# Side-chain swaps in an antibody Fv against a bacterial lipoprotein

Target, a bacterial lipoprotein: MFTGVKVFSATKAKEREELGENVTRWLKSNSDLEIVDRVVCQSSDNEFHCYTLVLFYKHGKSEQAAPQS

Starting Fv, with heavy (HC) and light (LC) chains each numbered sequentially: VH: EVQLLESGGGLVQPGGSLRLSCAASGFTVSSYVMSWVRQAPGKGLEWVSSIRGGSGKTYYADSVKGRFTISRDNSKNTLYLQMNSLRAEDTAVYYCARASKRGDRLGYPMGVWGQGTTVTVSS VL: QAVLTQPASLSASPGASASLTCTLRSGISVEFYSIYWYQQKPGSPPQYLLRYLDDSLKQQGSGVPSRFSGSKDASANAGILLISGLQSEDEADYYCMILHDDGHVFGGGTKLTVL

This is the structural model for those sequences.
Amino acid sequence: MFTGVKVFSATKAKEREELGENVTRWLKSNSDLEIVDRVVCQSSDNEFHCYTLVLFYKHGKSEQAAPQS
Amino acid sequence: EVQLLESGGGLVQPGGSLRLSCAASGFTVSSYVMSWVRQAPGKGLEWVSSIRGGSGKTYYADSVKGRFTISRDNSKNTLYLQMNSLRAEDTAVYYCARASKRGDRLGYPMGVWGQGTTVTVSS
Amino acid sequence: QAVLTQPASLSASPGASASLTCTLRSGISVEFYSIYWYQQKPGSPPQYLLRYLDDSLKQQGSGVPSRFSGSKDASANAGILLISGLQSEDEADYYCMILHDDGHVFGGGTKLTVL
């Protein structure tokens, strides 16, 4: 079961080169999320080569934020 | 009732040392990410240090790395910040904060805050 | 360059809306970060308000009114805190924060005045 999805796409060479760093940055910056699955897709035509990475994640209910005495 | 109470602040000369305490009640300190956040007079918030629940892995802002040490004593349910080699720019109110959710993930927001303890570094 | 930049002050009338911005420095993209928002009233510790990542992840802090909401402006590389229906008690300092390089990074804060 998952509650959210993050999609990364890279169609140009520079984007493909940066894809791993961008995914890692997202994971570290949102480290409270539990990754429950991923899907990797690749498509190509005569001009473009696209990598798509889909991360499926869970997040909890709202955290405590009420003022404390 | 969840509470955090800071103590140990005071006046200290540059180069001196001070240990801050944060007494916790209503929860187990070792079950949460715990943090120190400071605020210089008239300035904004600055994260200082965190310790993860469970493992106790520690993290420090570059401005304090090598001089400050975060720790906890589970038998006293208390968080500490040992501050060495103090400088004038360390003058601030120091807040203790607990993550909003049980566990060791740094991404949980800081949901519970103490009232702060004041540190003044001055000749 | 500061990691997060906020305007120092903002004024708005009761009943109006205020839009508080939190701009990330060049080289890091707001797309990849949850933006956490904290409120601090004079003489009090900060209080967690909410977190915004995208439409699939919006978390309101416990007891925080729904008139507080988060969003992003991708073209400005910024997180946004929207406060609608402003009330006098909303006068406070507002800080954004991100989890960056295993640390919490706060913006400089915005003082919101409600006239």
């Amino acid at each position: 079961m998952f509650t959210g999805v993050k999609v990364f796409s890279a169609t140009k060479a520079k984007e493909r080169e940066e894809l791993g760093e961008n995914v890692t940055r997202w994971l570290k910056s949102n480290s409270d999320l539990e990754i429950v699955d991923r899907v990797v897709c690749q498509s190509s035509d005569n001009e473009f080569h696209c990598y798509t990475l889909v991360l499926f994640y869970k997040h909890g209910k709202s955290e405590q934020a009420a003022p404390q005495s | 009732e969840v509470q955090l109470l800071e103590s140990g602040g005071g006046l200290v000369q540059p180069g001196g040392s001070l240990r801050l305490s944060c007494a916790a009640s209503g929860f187990t300190v070792s079950s949460y990410v715990m943090s120190w956040v400071r605020q210089a007079p008239g300035k904004g918030l600055e994260w200082v240090s965190s310790i993860r629940g469970g493992s106790g892995k520690t993290y420090y802002a570059d401005s304090v790395k090598g001089r400050f040490t975060i720790s906890r004593d589970n038998s006293k349910n208390t968080l500490y910040l040992q501050m060495n080699s103090l400088r004038a720019e360390d003058t601030a109110v120091y807040y203790c904060a607990r993550a909003s959710k049980r566990g060791d993930r740094l991404g949980y927001p800081m949901g519970v805050w103490g009232q702060g303890t004041t540190v003044t570094v001055s000749s | 360059q500061a990691v997060l930049t906020q305007p120092a002050s903002l004024s708005a009338s009761p009943g109006a809306s205020a839009s508080l911005t939190c701009t990330l420095r060049s080289g890091i993209s707001v797309e990849f970060y949850s933006i956490y928002w904290y409120q601090q009233k004079p003489g009090s510790p900060p209080q967690y308000l909410l977190r915004y990542l995208d439409d699939s992840l919006k978390q309101q802090g416990s007891g925080v009114p729904s008139r507080f909401s988060g969003s992003k402006d991708a073209s400005a590389n910024a997180g946004i805190l929207l406060i609608s229906g402003l009330q006098s008690e909303d006068e406070a300092d507002y800080y954004c924060m991100i989890l960056h390089d295993d640390g919490h990074v706060f913006g400089g804060g915005t003082k919101l005045t409600v006239l």

Every structure here was predicted, and every statement about binding was inferred from those predictions rather than measured.

## The HC CDR3 loop

The first mutant, HC G111D, was neither a better nor a poorer predicted binder than the starting Fv, which remained the working design. Neither glycine nor aspartate made a lasting contact with the target, so the added negative charge had no evident partner.

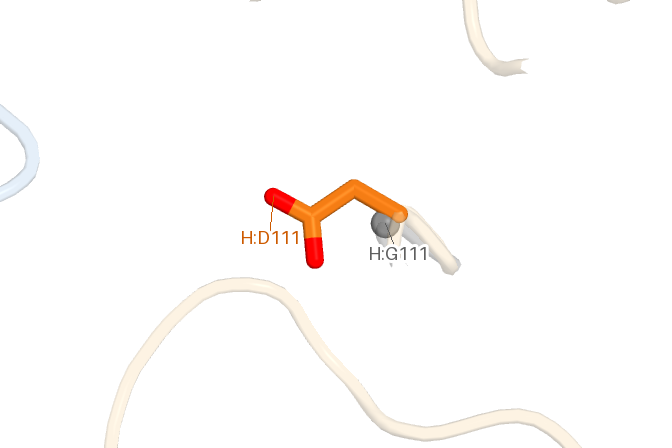
HC G111D, with the old binder overlaid on the new pose, the old side chain gray and the new one orange; target residues, blue in close-ups, are too distant to appear here. Dashes in these pictures mark polar contacts in a single prediction; only those that persist from model to model count as bonds in the text.

HC S100R also left predicted binding about where it was, and the swap was not kept. Serine had no persistent contact, and the much longer arginine only grazed target Ala65. Merely reaching the target's tail apparently added little.

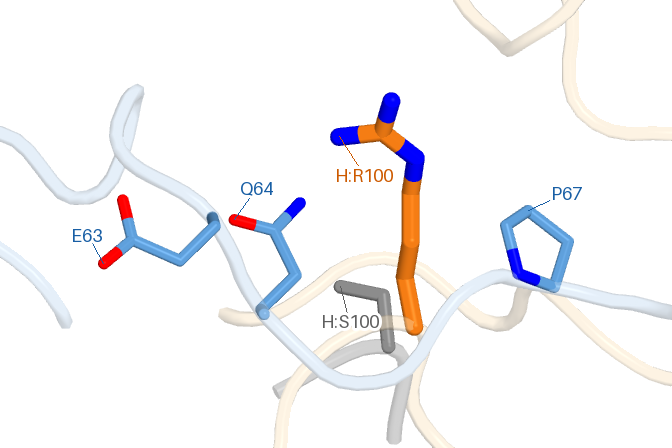
HC S100R, with target Glu63, Gln64 and Pro67.

HC Y108F gave a better predicted binder and became the working design. Both rings rested against target Asp32, while nearby HC Arg105 lost its hydrogen bond to the backbone of target Leu33. These contacts did not explain the gain. One possibility is that the tyrosine hydroxyl, which had no hydrogen bond to the target, was costly to remove from water.

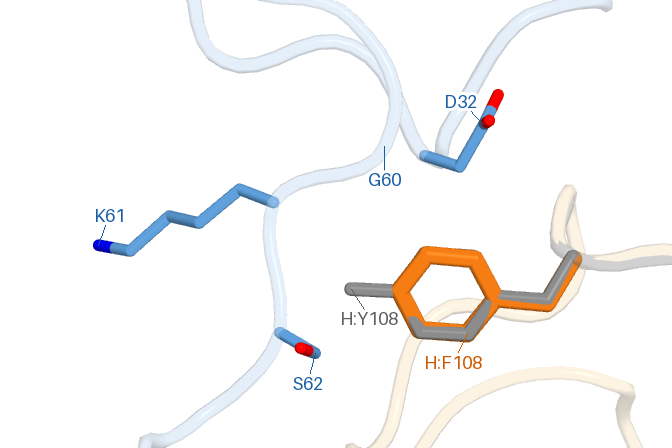
HC Y108F, with the old binder overlaid on the new pose, beside target Asp32, Gly60, Lys61 and Ser62.

## The target helix and the loop that follows it

With LC Y33F, in CDR1, the Fv became a far poorer predicted binder, and the swap was dropped. LC Tyr33 had lain against Arg25 and Ser29 of the target helix and formed a hydrogen bond to Arg25. The mutant could not be placed reliably on the target, so its contacts were unknown. Because phenylalanine lacks only the hydroxyl, loss of that bond is a plausible cause. The same chemical change had thus produced opposite outcomes at HC 108 and LC 33.

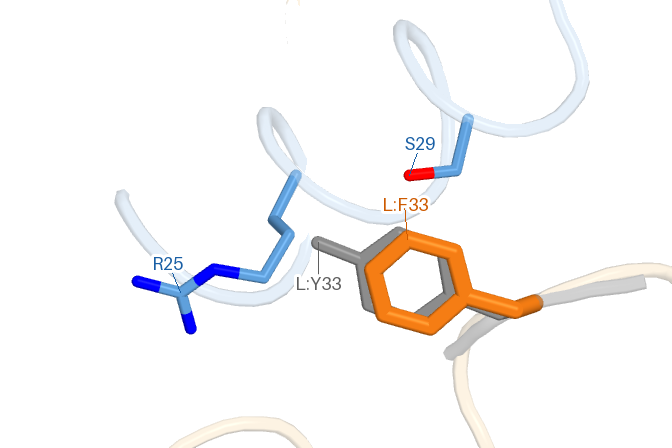
LC Y33F, with target Arg25 and Ser29.

LC Y33H was a poorer predicted binder too, and tyrosine stayed. Histidine touched target Ser29 and hydrogen-bonded to it, but no longer engaged Arg25. HC Arg105 regained its bond to the target Leu33 backbone and met target Glu34, without making up the deficit. Together, the two swaps suggested that this site favors a ring carrying a polar group far enough out to reach target Arg25.

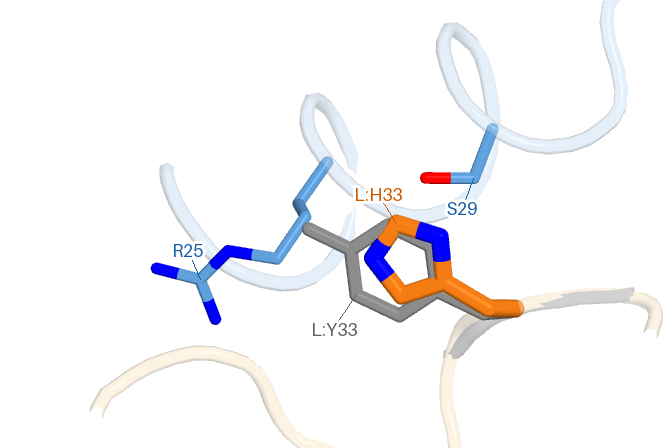
LC Y33H, with target Arg25 and Ser29.

The CDR3 swap HC G107P yielded a poorer predicted binder and was set aside. The glycine backbone had hydrogen-bonded to target Ser31, just beyond the helix, whereas proline only brushed that residue. The backbone of HC Leu106 picked up a bond to target Ser31, but LC Ser34 lost its backbone bond to target Asn30. Proline has no amide hydrogen and restricts backbone rotation, and either property could have disturbed this close fit.

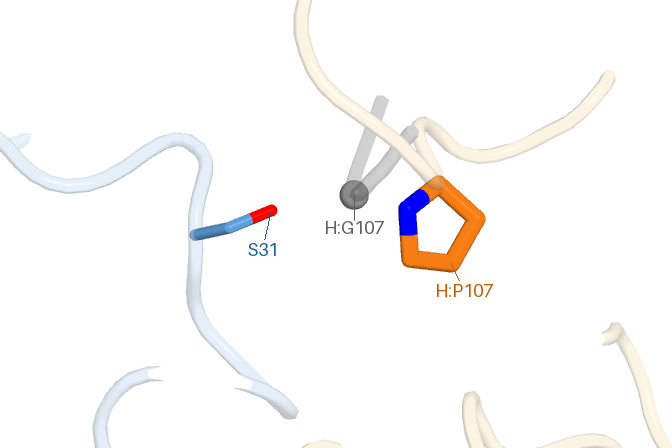
HC G107P, with the old binder overlaid on the new pose, beside target Ser31.

## LC CDR2 and the patch around target Leu33

LC L57N was a far poorer predicted binder than the working design and was discarded. Leucine had nestled against target Leu33 and His59, but no trustworthy arrangement of the complex emerged with asparagine. The two side chains are of broadly similar size, which pointed to polarity as the problem: an amide is a poor substitute for hydrocarbon against a nonpolar surface.

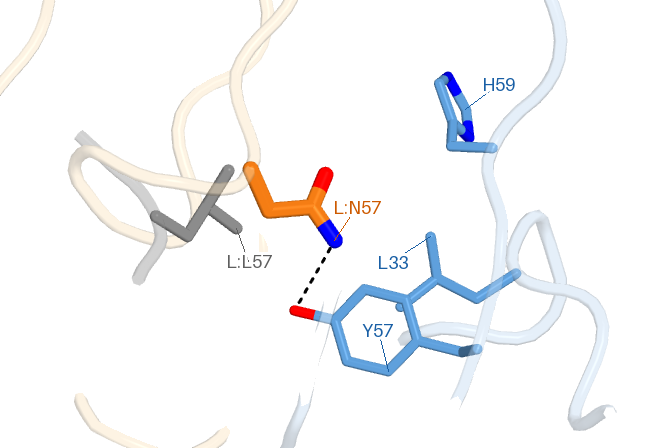
LC L57N, with target Leu33, Tyr57 and His59.

At the same position, LC L57F produced a better predicted binder and joined HC Y108F in the working design. Phenylalanine preserved the contacts with target Leu33 and His59 and also reached target Tyr57, on a strand. A larger nonpolar side chain probably covered this patch more completely, an interpretation that also fitted the asparagine result.

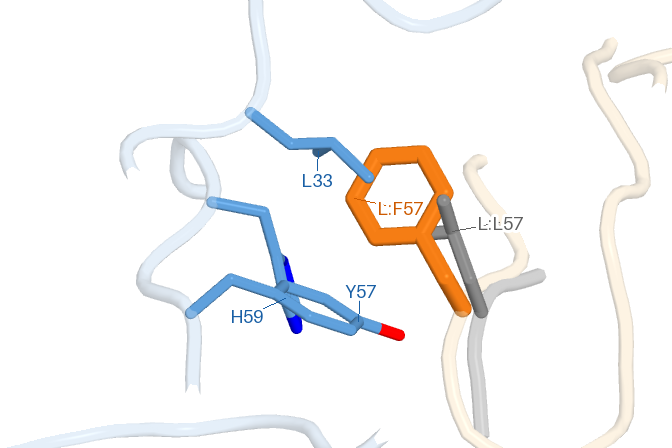
LC L57F, with the old binder overlaid on the new pose, beside target Leu33, Tyr57 and His59.

## The CDR3 loops and the target's loops

HC K101G made no appreciable difference to predicted binding, so lysine was retained. It had made only glancing contact with target Gly60, Lys61 and Glu63, and glycine made none that persisted. The HC Leu106 backbone gained a hydrogen bond to target Ser31. That an entire charged side chain could be removed suggested it had contributed little.

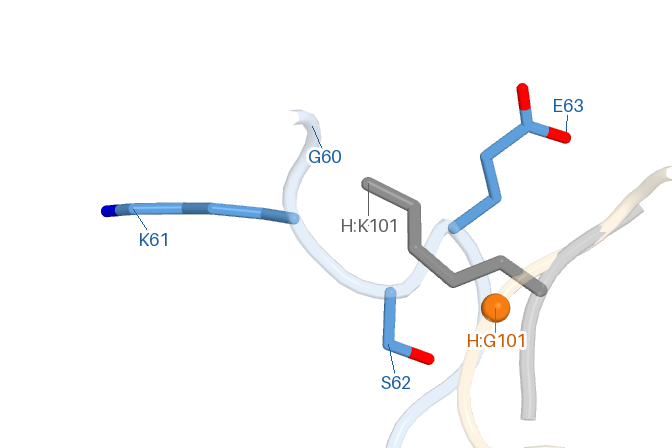
HC K101G, with target Gly60, Lys61, Ser62 and Glu63.

Mutant HC G107A came out as a poorer predicted binder and was not carried forward. Alanine leaned on target Asp32 in place of glycine's backbone bond to Ser31, and the Fv moved on the target. LC Ser56 gained a backbone hydrogen bond to target His59, but LC Phe57 left target Tyr57, and LC Ser34 again lost its backbone bond to target Asn30.

Alanine retains its amide hydrogen, so the absence of that atom could not account for both alanine and proline. More likely, this position needed glycine's small size or its freedom of backbone angle.

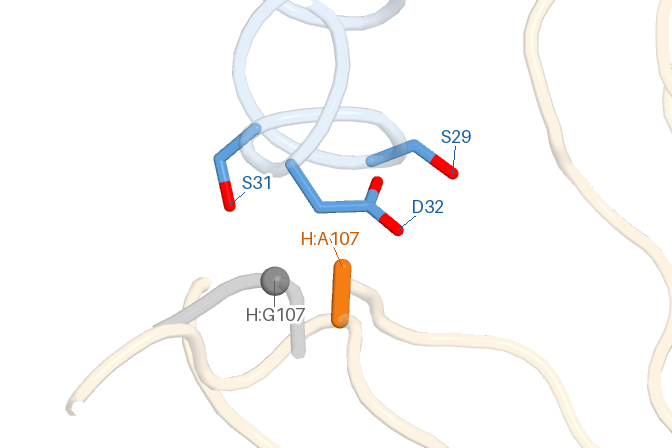
HC G107A, with target Ser29, Ser31 and Asp32.

LC H104Y, in CDR3, made a better predicted binder and was added to the working design. Neither histidine nor tyrosine touched the target consistently, yet the Fv settled into a different position. The HC Leu106 backbone now hydrogen-bonded to target Ser31 and to the backbone of Asp32, while HC Gly107 gave up its bond to Ser31. HC Phe108 also reached target His59. The benefit therefore seemed indirect, perhaps arising from altered support for the HC CDR3 loop.

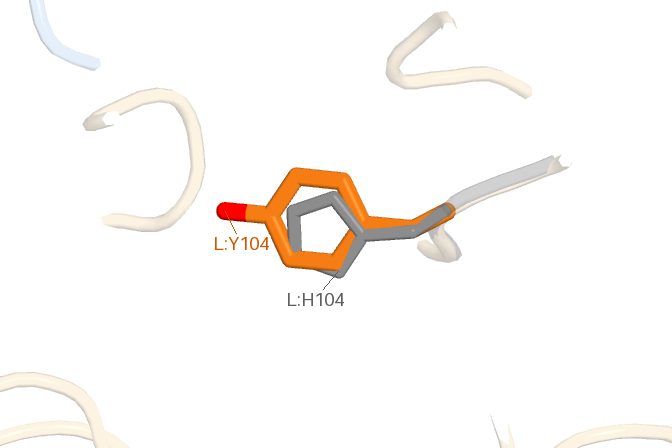
LC H104Y, with the old binder overlaid on the new pose and no target residue near enough to draw.

## Around target Trp26 and toward the tail

The CDR1 mutant LC F32I was a poorer predicted binder, and phenylalanine was kept. Its ring had spanned target Phe8, on a strand, and Asn22, Arg25 and Trp26, on the helix. Isoleucine held the helix contacts and the backbone hydrogen bond to target Asn30 but lost Phe8. The salt bridge from LC Glu31 to target Lys6 disappeared too, as did the bond from LC Tyr33 to target Arg25. A shorter, branched side chain apparently could not bridge strand and helix or hold its neighbors in place as well.

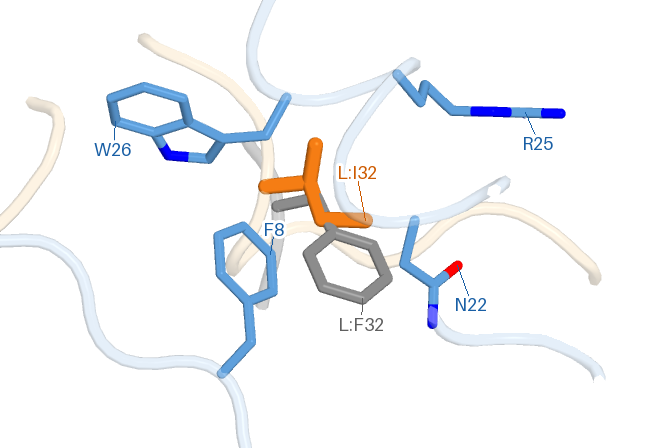
LC F32I, with target Phe8, Asn22, Arg25 and Trp26.

Predicted binding was essentially unchanged by HC R102K, in CDR3, and the working design stood. Arginine had only skimmed target Glu63, and lysine had no regular partner, although HC Lys101 came against target Ser62. Both residues are positively charged, so the swap said little about whether charge mattered here.

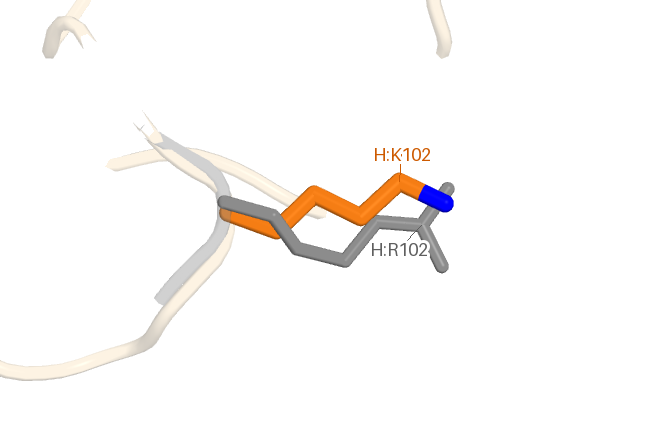
HC R102K, with the old binder overlaid on the new pose and no target residue near enough to draw.

LC L53H, in CDR2, resulted in a far poorer predicted binder and was rejected. Leucine had fitted against target Trp26 and Asn30. Histidine still touched Trp26 and even hydrogen-bonded to it, but it lost Asn30 and the Fv was displaced. HC Phe108 parted from target His59, LC Tyr33 lost its bond to target Arg25, and LC Ser34 lost its backbone bond to target Asn30. The flat, polar ring seemed to gain a local hydrogen bond at the expense of the wider fit.

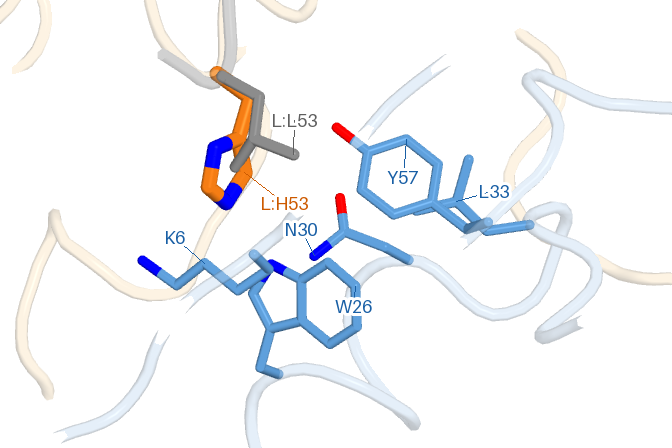
LC L53H, with target Lys6, Trp26, Asn30, Leu33 and Tyr57.

HC K101G, now made alongside LC Tyr104, again gave a comparable predicted binder and was not adopted. In this background lysine lay against target His59, whereas glycine made only faint contact with target Lys61, Ser62 and Glu63. HC Tyr32 came against target Glu63, and HC Ser100 formed a backbone-to-backbone hydrogen bond with the same residue. These gains may have offset the missing side chain.

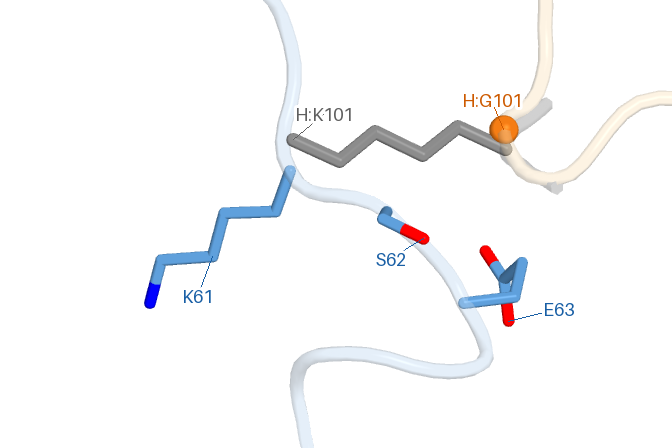
HC K101G, with the old binder overlaid on the new pose, beside target Lys61, Ser62 and Glu63.

## The interface as a whole

The best design combined HC Y108F with LC L57F/H104Y. It was a far better predicted binder than the starting Fv, although its interface was modelled with only moderate confidence.

Final sequence: VH: EVQLLESGGGLVQPGGSLRLSCAASGFTVSSYVMSWVRQAPGKGLEWVSSIRGGSGKTYYADSVKGRFTISRDNSKNTLYLQMNSLRAEDTAVYYCARASKRGDRLGFPMGVWGQGTTVTVSS VL: QAVLTQPASLSASPGASASLTCTLRSGISVEFYSIYWYQQKPGSPPQYLLRYLDDSFKQQGSGVPSRFSGSKDASANAGILLISGLQSEDEADYYCMILHDDGYVFGGGTKLTVL

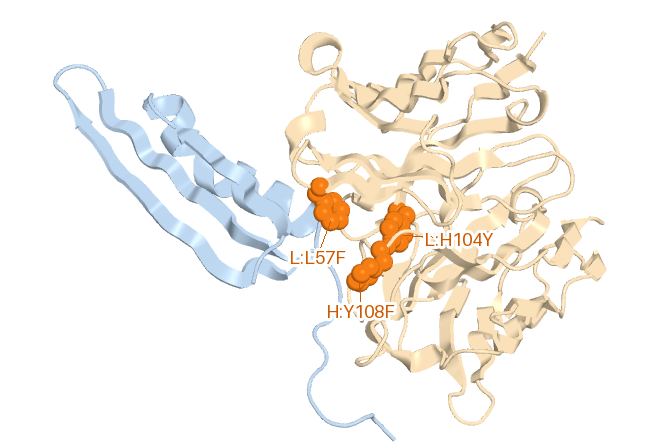
The final complex, with the target pale blue, the binder pale orange and the side chains changed by HC Y108F and LC L57F/H104Y as orange spheres.

The predictions favored an interface carried largely by LC side chains. At the target helix, they preferred phenylalanine at LC 32 to span target Phe8 and Trp26, tyrosine at LC 33 to hydrogen-bond to target Arg25, and nonpolar leucine at LC 53 against target Trp26. A large hydrophobic ring at LC 57 suited target Leu33, Tyr57 and His59. Polar links ran from LC Glu31, Ser34 and Arg51 to target Lys6, Asn30 and Asp32, respectively, though no swap tested them directly.

Against the target's Ser31 and Asp32, the predictions favored a close approach by the HC CDR3 backbone, with glycine at HC 107 and phenylalanine at HC 108, apparently helped indirectly by tyrosine at LC 104. They were largely indifferent to the swaps tried at HC 100, 101, 102 and 111. The changes they disfavored were polar replacements at LC 53 and 57, a smaller side chain at LC 32, loss of the tyrosine hydroxyl at LC 33, and added bulk at HC 107.